Scientist: The target is a SnoaL-like domain-containing protein: MSLYAKIKAAEDSRDVDAYLACLHDDFVFVRHQSGTEVTKAEWAPTVTAMMESSALEISKQRCLYENDDIMIEHQFMKFADGTSEAVLVVNHIKDGKIIRVETGATPIK

The starting binder is a nanobody: QVQLVESGGGLVQAGGSLRLSCAASGIKFGDNVPAWYRQDPGKQRALVARILHDGKTKYDDSVKGRFTISRDNAKNTVHLQMNSLKPEDTAVYYCNALFLREMYLYWGQGTQVTVSS

How does it sit?

Colleague: Structures and binding outcomes here are all computed, not measured. Numbering runs sequentially along each chain, without an antibody scheme. The binder's CDR2 lies against target A49, E52, A55 and A80. Its CDR3 covers the helical residues W43, P45, T46, A49 and M50 and forms salt bridges with target R31, D81 and E85.

Scientist: The first step combines L100Y, R101Y and Y104N in CDR3. L100 touches target A55, R101 bonds to target D81, E85 and T83, and Y104 rests on target R31 and V38.

Colleague: Predicted affinity is lower, and no reliable pose emerges. Losing the arginine's charge may matter, but the substitutions can't be separated. The start remains the baseline.

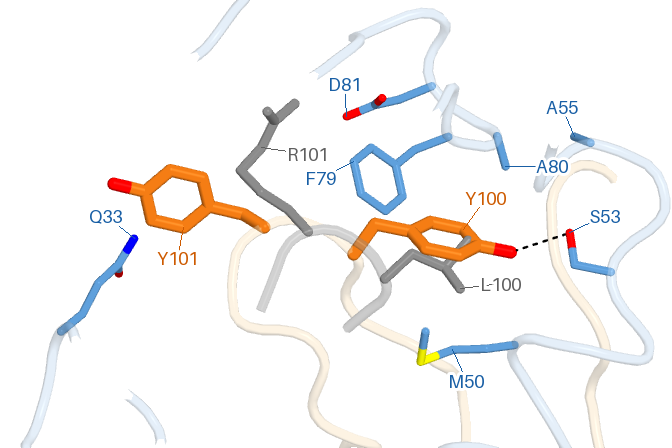
R101Y and L100Y near target A55, F79 and D81, with old side chains gray, new ones orange and target residues blue. In every panel, a dashed line is a polar contact in that particular model; the description keeps to bonds found in a majority of the models.

Scientist: What about L52F in CDR2, where the leucine lies against target E52?

Colleague: It is predicted to improve binding and becomes the baseline. Phenylalanine touches target E52 and also S53. The broader ring probably covers more of this helix end, though binder R101 loses its salt bridge to E85 in this model.

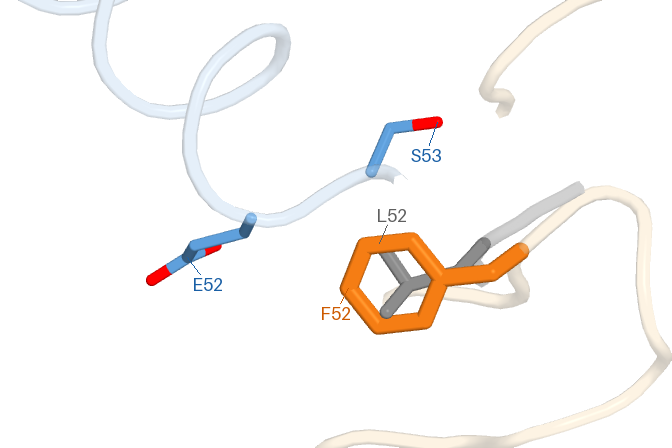
L52F beside target E52 and S53.

Scientist: Next is L100A, at the leucine touching target A55.

Colleague: That design is predicted to bind worse, so leucine stays. Alanine contacts target F79 instead, and neighboring binder residues gain contacts with target F79, R31 and F29. Those gains don't explain the drop; perhaps a methyl group underfills the spot.

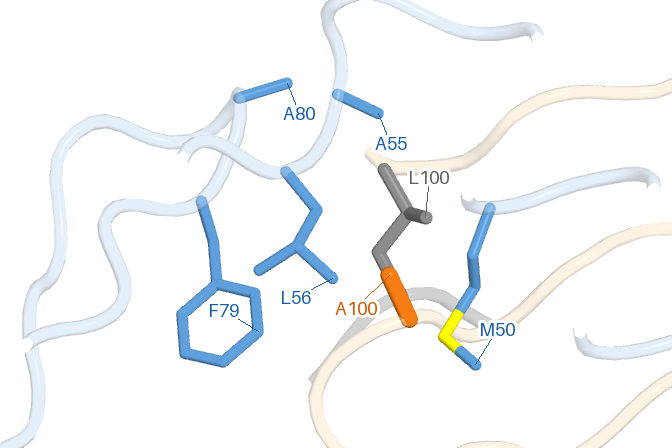
L100A among target M50, A55 and F79.

Scientist: And L98F? This CDR3 leucine sits on target A49 and M50.

Colleague: It is predicted to be very damaging and is dropped. The binder has no dependable placement. A rigid ring may be too bulky this close to the helix.

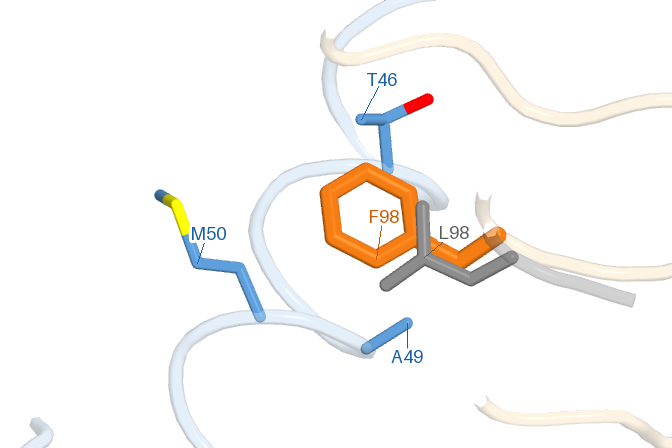
L98F near target T46, A49 and M50.

Scientist: Binder R50, in CDR2, leans on target A49 and forms a salt bridge with target E52. What does R50M do?

Colleague: Predicted affinity is much lower, with no trustworthy pose, and arginine stays. Methionine offers a long chain but no charged, hydrogen-bonding tip, which may be what this position needs.

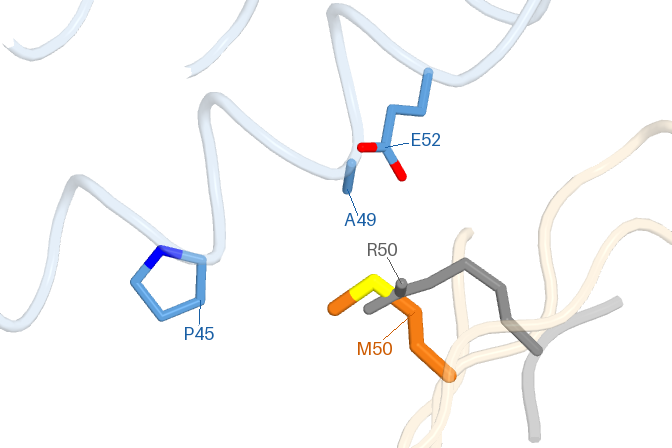
R50M near target A49 and E52.

Scientist: Now D31H, R50K and M103L together. Binder D31, in CDR1, touches target D81, R50 is as before, and M103 nestles against target W43, M50 and M77.

Colleague: The set is predicted to impair binding and isn't kept. The pose is uncertain, so no single substitution can be blamed, though retaining a positive charge at 50 doesn't rescue the combination.

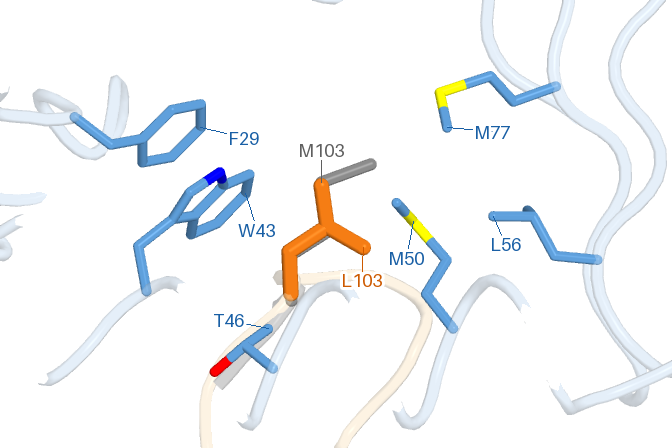
M103L among target W43, M50 and M77.

Scientist: How about L105M, where the CDR3 leucine rests on target P45 and T46?

Colleague: This is predicted to bind much better, and it is the new baseline. Methionine touches the same residues; its flexible, unbranched chain may fit the helix more closely. Binder R101 gains target F79, while R50 loses its salt bridge and L100 slips off A55. The contacts alone don't account for so large a gain.

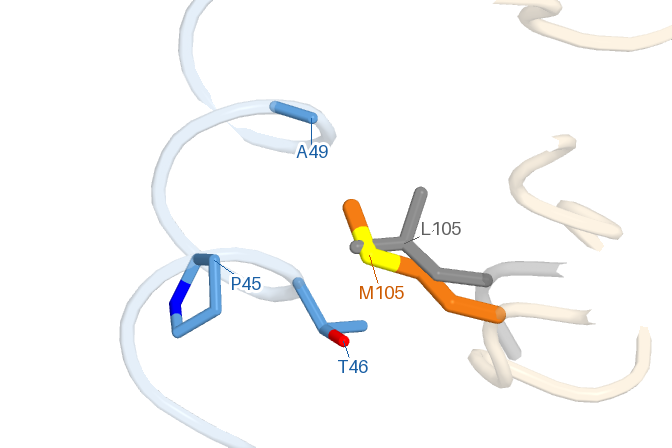
L105M beside target P45 and T46.

Scientist: Then R101I. The arginine lies on target F79, hydrogen-bonds to T83 and, in this baseline, pairs with both D81 and E85.

Colleague: Predicted affinity is lower, so arginine remains. Isoleucine touches target F79 and E85 but cannot make the polar bonds. This acidic patch probably wants a positive partner.

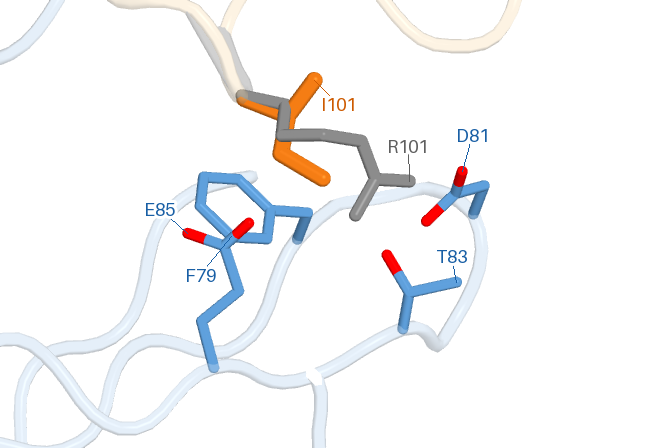
R101I with target F79, D81, T83 and E85.

Scientist: Consider L98Y, E102R and M103I. L98 touches target A49 and M50, E102 pairs with target R31, and M103 contacts target W43, M50 and M77.

Colleague: Together they are predicted to be severely damaging, and none is kept. No convincing pose forms. A ring at 98 again and a positive charge facing target R31 are both plausible causes.

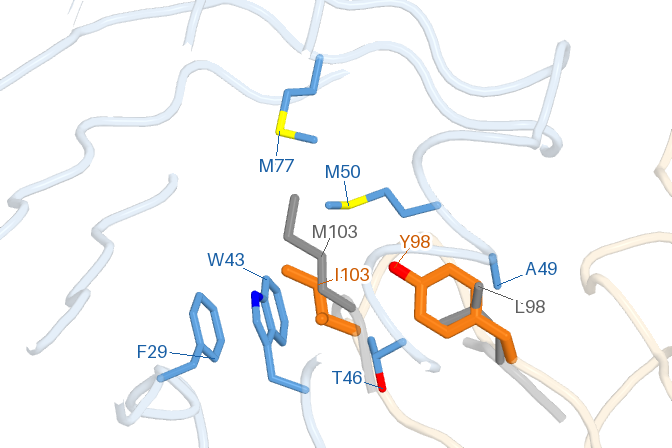
M103I and L98Y near target W43, A49, M50 and M77.

Scientist: What of D31I, D54S and M105Y? Binder D31 touches target D81, D54 in CDR2 hydrogen-bonds to target S54, and M105 covers target P45 and T46.

Colleague: The variant is predicted to bind far worse, and the baseline holds. Its placement is unresolved. Tyrosine might crowd the helix, but the other substitutions could contribute.

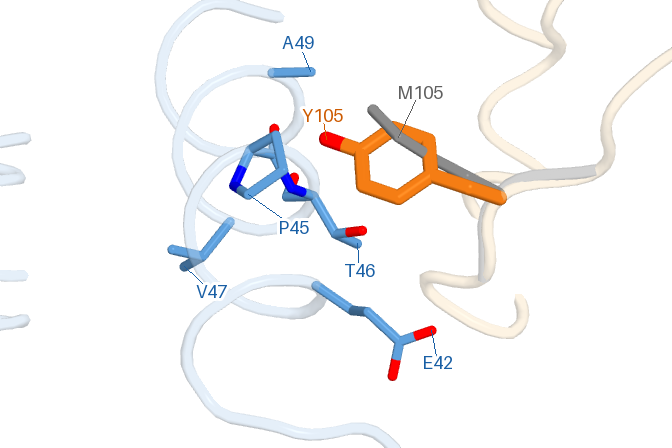
M105Y, laid onto the earlier design's pose, near target P45 and T46.

Scientist: Next come V33Y, R50E and D54S. V33 in CDR1 grazes target S53, R50 now contacts only target A49, and D54 bonds to target S54.

Colleague: Predicted affinity is far lower, without a credible pose, so these are discarded. Glutamate at 50 could repel target E52, although this step doesn't isolate that.

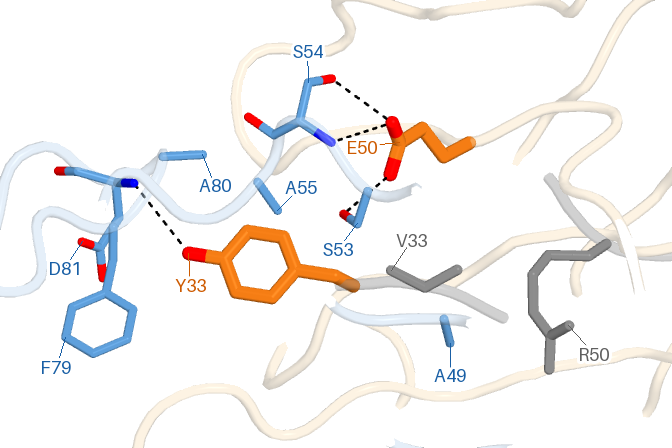
V33Y and R50E near target A49 and S53.

Scientist: And R50L alone, replacing that arginine on target A49?

Colleague: It is predicted to impair binding severely, again with no settled pose. Arginine stays. Its salt bridge was already absent, so that bond can't be the whole explanation. Its charge near target E52, or its shape, may still matter.

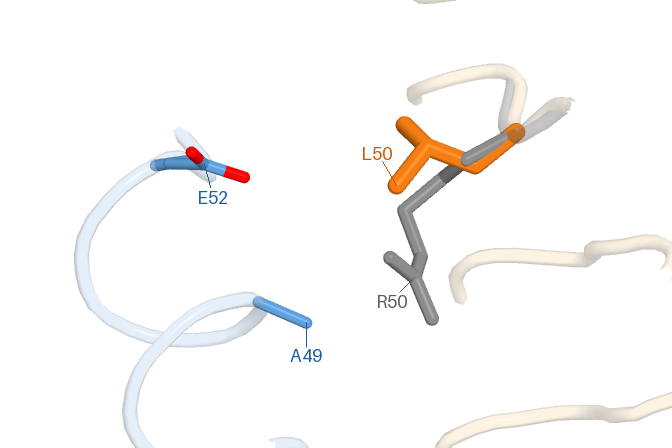
R50L, laid onto the earlier design's pose, near target A49 and E52.

Scientist: Y106, in CDR3, hydrogen-bonds to target R31. What happens with Y106H?

Colleague: The design is predicted to bind much worse and is set aside. Histidine makes no lasting target contact, and binder Y104 loses target V38. The shorter side chain probably can't reach R31, loosening this edge of the interface.

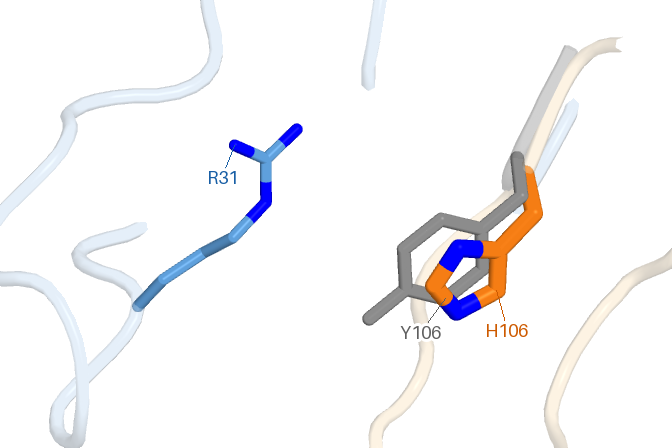
Y106H near target R31.

Scientist: How about Y104E, replacing the ring on target R31 and V38?

Colleague: That is predicted to be damaging, so tyrosine remains. Glutamate touches target R31 without forming a salt bridge, and V38 is lost. Binder E102 and M103 gain backbone hydrogen bonds with R31, but E102 loses its salt bridge and M105 loses target T46. A broad ring seems to suit this strand surface better than another charge.

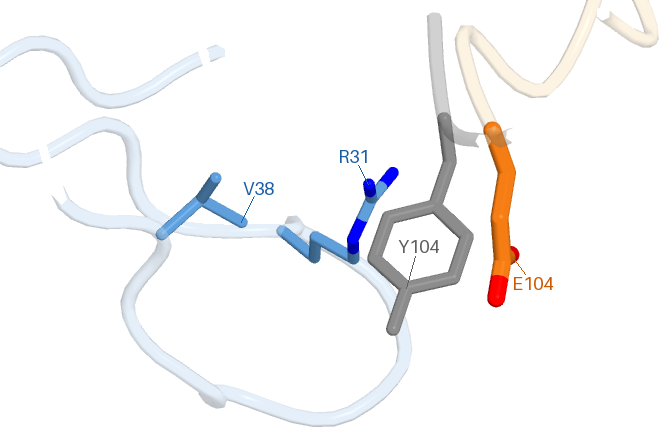
Y104E beside target R31 and V38.

Scientist: Now M103T, at the methionine among target W43, M50 and M77.

Colleague: Predicted affinity is much lower, and methionine is retained. Threonine still touches target W43 and M50 but misses M77. It is probably too short to fill this hydrophobic pocket.

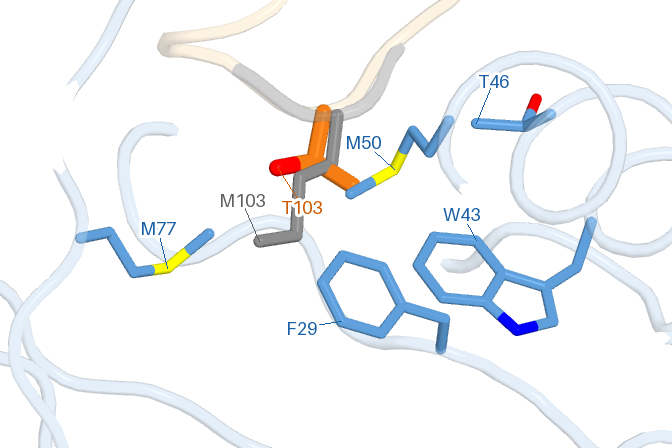
M103T among target W43, M50 and M77.

Scientist: Take K56R, R101K and M103R. K56, in CDR2, has no stable contact, R101 engages target F79, D81, T83 and E85, and M103 occupies that pocket.

Colleague: They are predicted to be tolerated, with about the same result, so the baseline is unchanged. R56 hydrogen-bonds to the backbone of target E52. K101 keeps its partners except E85, which now pairs with R103. R103 also preserves the pocket contacts and adds target F29. Its long chain may stand in for methionine, though gains and losses could be cancelling.

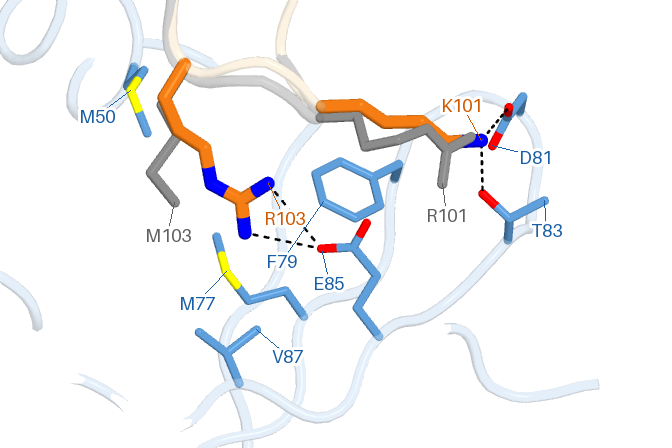
M103R and R101K near target M77, F79, D81 and E85.

Scientist: What about D31L, P34G and L100V? Binder D31 touches target D81, P34 in CDR1 has no regular contact, and L100 only brushes target M50, S53, A55 and F79.

Colleague: The combination is predicted to be advantageous and becomes the baseline. L31 contacts target A80 and D81, V100 settles onto target M50 and A55, and binder H53 gains target S54. G34 still has no regular contact. Removing an acid beside D81, a snugger valine or a more flexible backbone could each help; none can take sole credit.

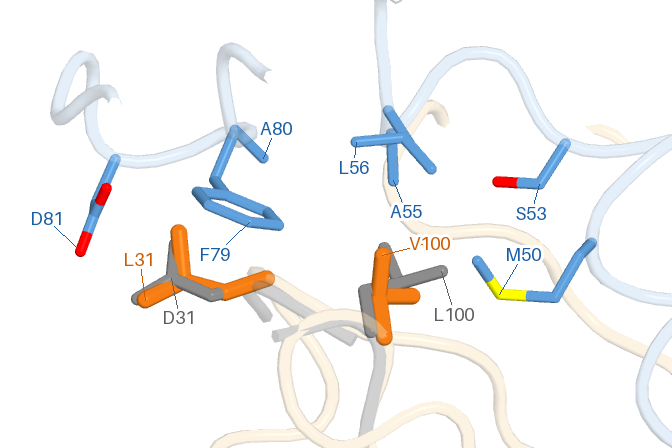
L100V and D31L near target M50, A55, A80 and D81.

Scientist: Then H53M, K58Y and Y104E. In CDR2, H53 touches target S54, A55 and A80, and K58 pairs with target E52. Y104 covers target R31 and V38.

Colleague: These are predicted to impair binding greatly and aren't adopted. M53 loses target S54, Y58 has no steady partner, and E104 repeats its earlier rearrangement. Binder L31 also loses target A80. Y104E alone was already unfavorable, and losing the K58 salt bridge may add to the cost.

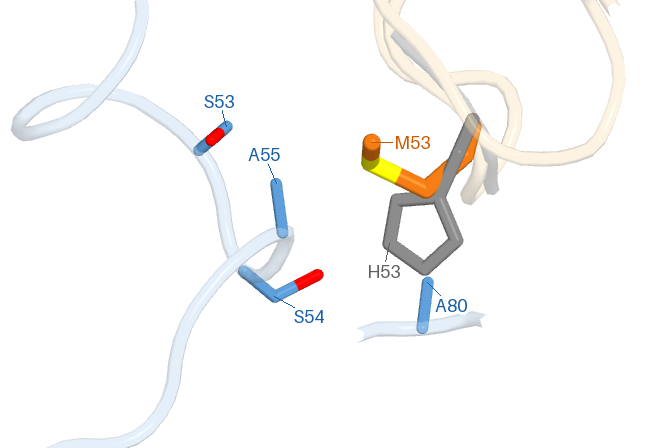
H53M near target S54, A55 and A80.

Scientist: And V100F, where valine sits on target M50 and A55?

Colleague: It is predicted to bind worse, so valine stays. Phenylalanine keeps those contacts and adds target S53, so the contacts don't explain the loss. With alanine also unfavorable earlier, a medium size seems to fit best.

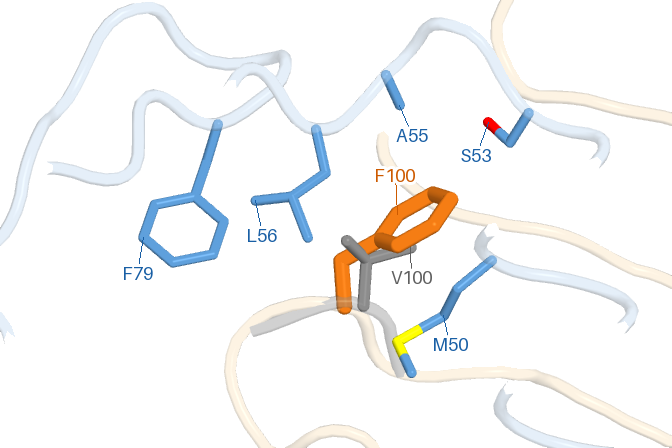
V100F among target M50, S53 and A55.

Scientist: Which design comes out best overall?

Colleague: The one carrying D31L, P34G, L52F, L100V and L105M. It has a confidently modelled interface and is predicted to bind far better than the start. Its sequence is: QVQLVESGGGLVQAGGSLRLSCAASGIKFGLNVGAWYRQDPGKQRALVARIFHDGKTKYDDSVKGRFTISRDNAKNTVHLQMNSLKPEDTAVYYCNALFVREMYMYWGQGTQVTVSS

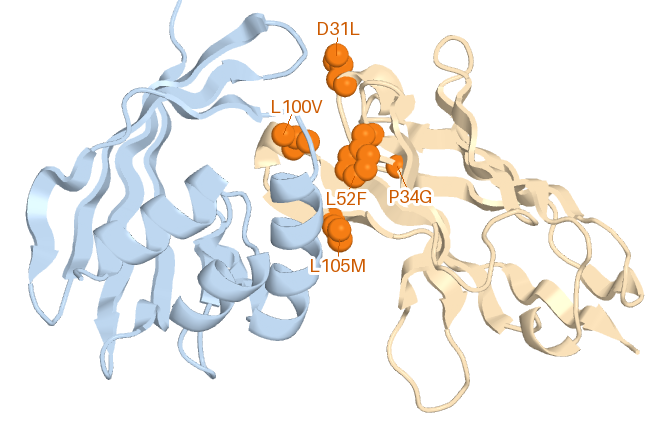
The whole final complex, target pale blue and binder pale orange, with side chains that differ from the start as orange spheres.

Scientist: So what does this target want from a binder?

Colleague: Along the target's helical surface, the predictions favor nonpolar side chains of matched size: leucine at binder position 98, a medium aliphatic residue at 100 and methionine at 105. Position 103 needs a long chain reaching target M77, and 52 suits phenylalanine.

Around these, they favor arginine at 50 and a positive charge at 101, facing target D81 and E85. Binder E102, Y104 and Y106 hold target R31. Leucine at 31, glycine at 34 and the K58 salt bridge to target E52 have support only from combined steps.

The predictions argue against rings at 98 or 100, very short side chains at 100 or 103, hydrophobic replacements at 50 or 101, and giving up the tyrosine at 104 or 106.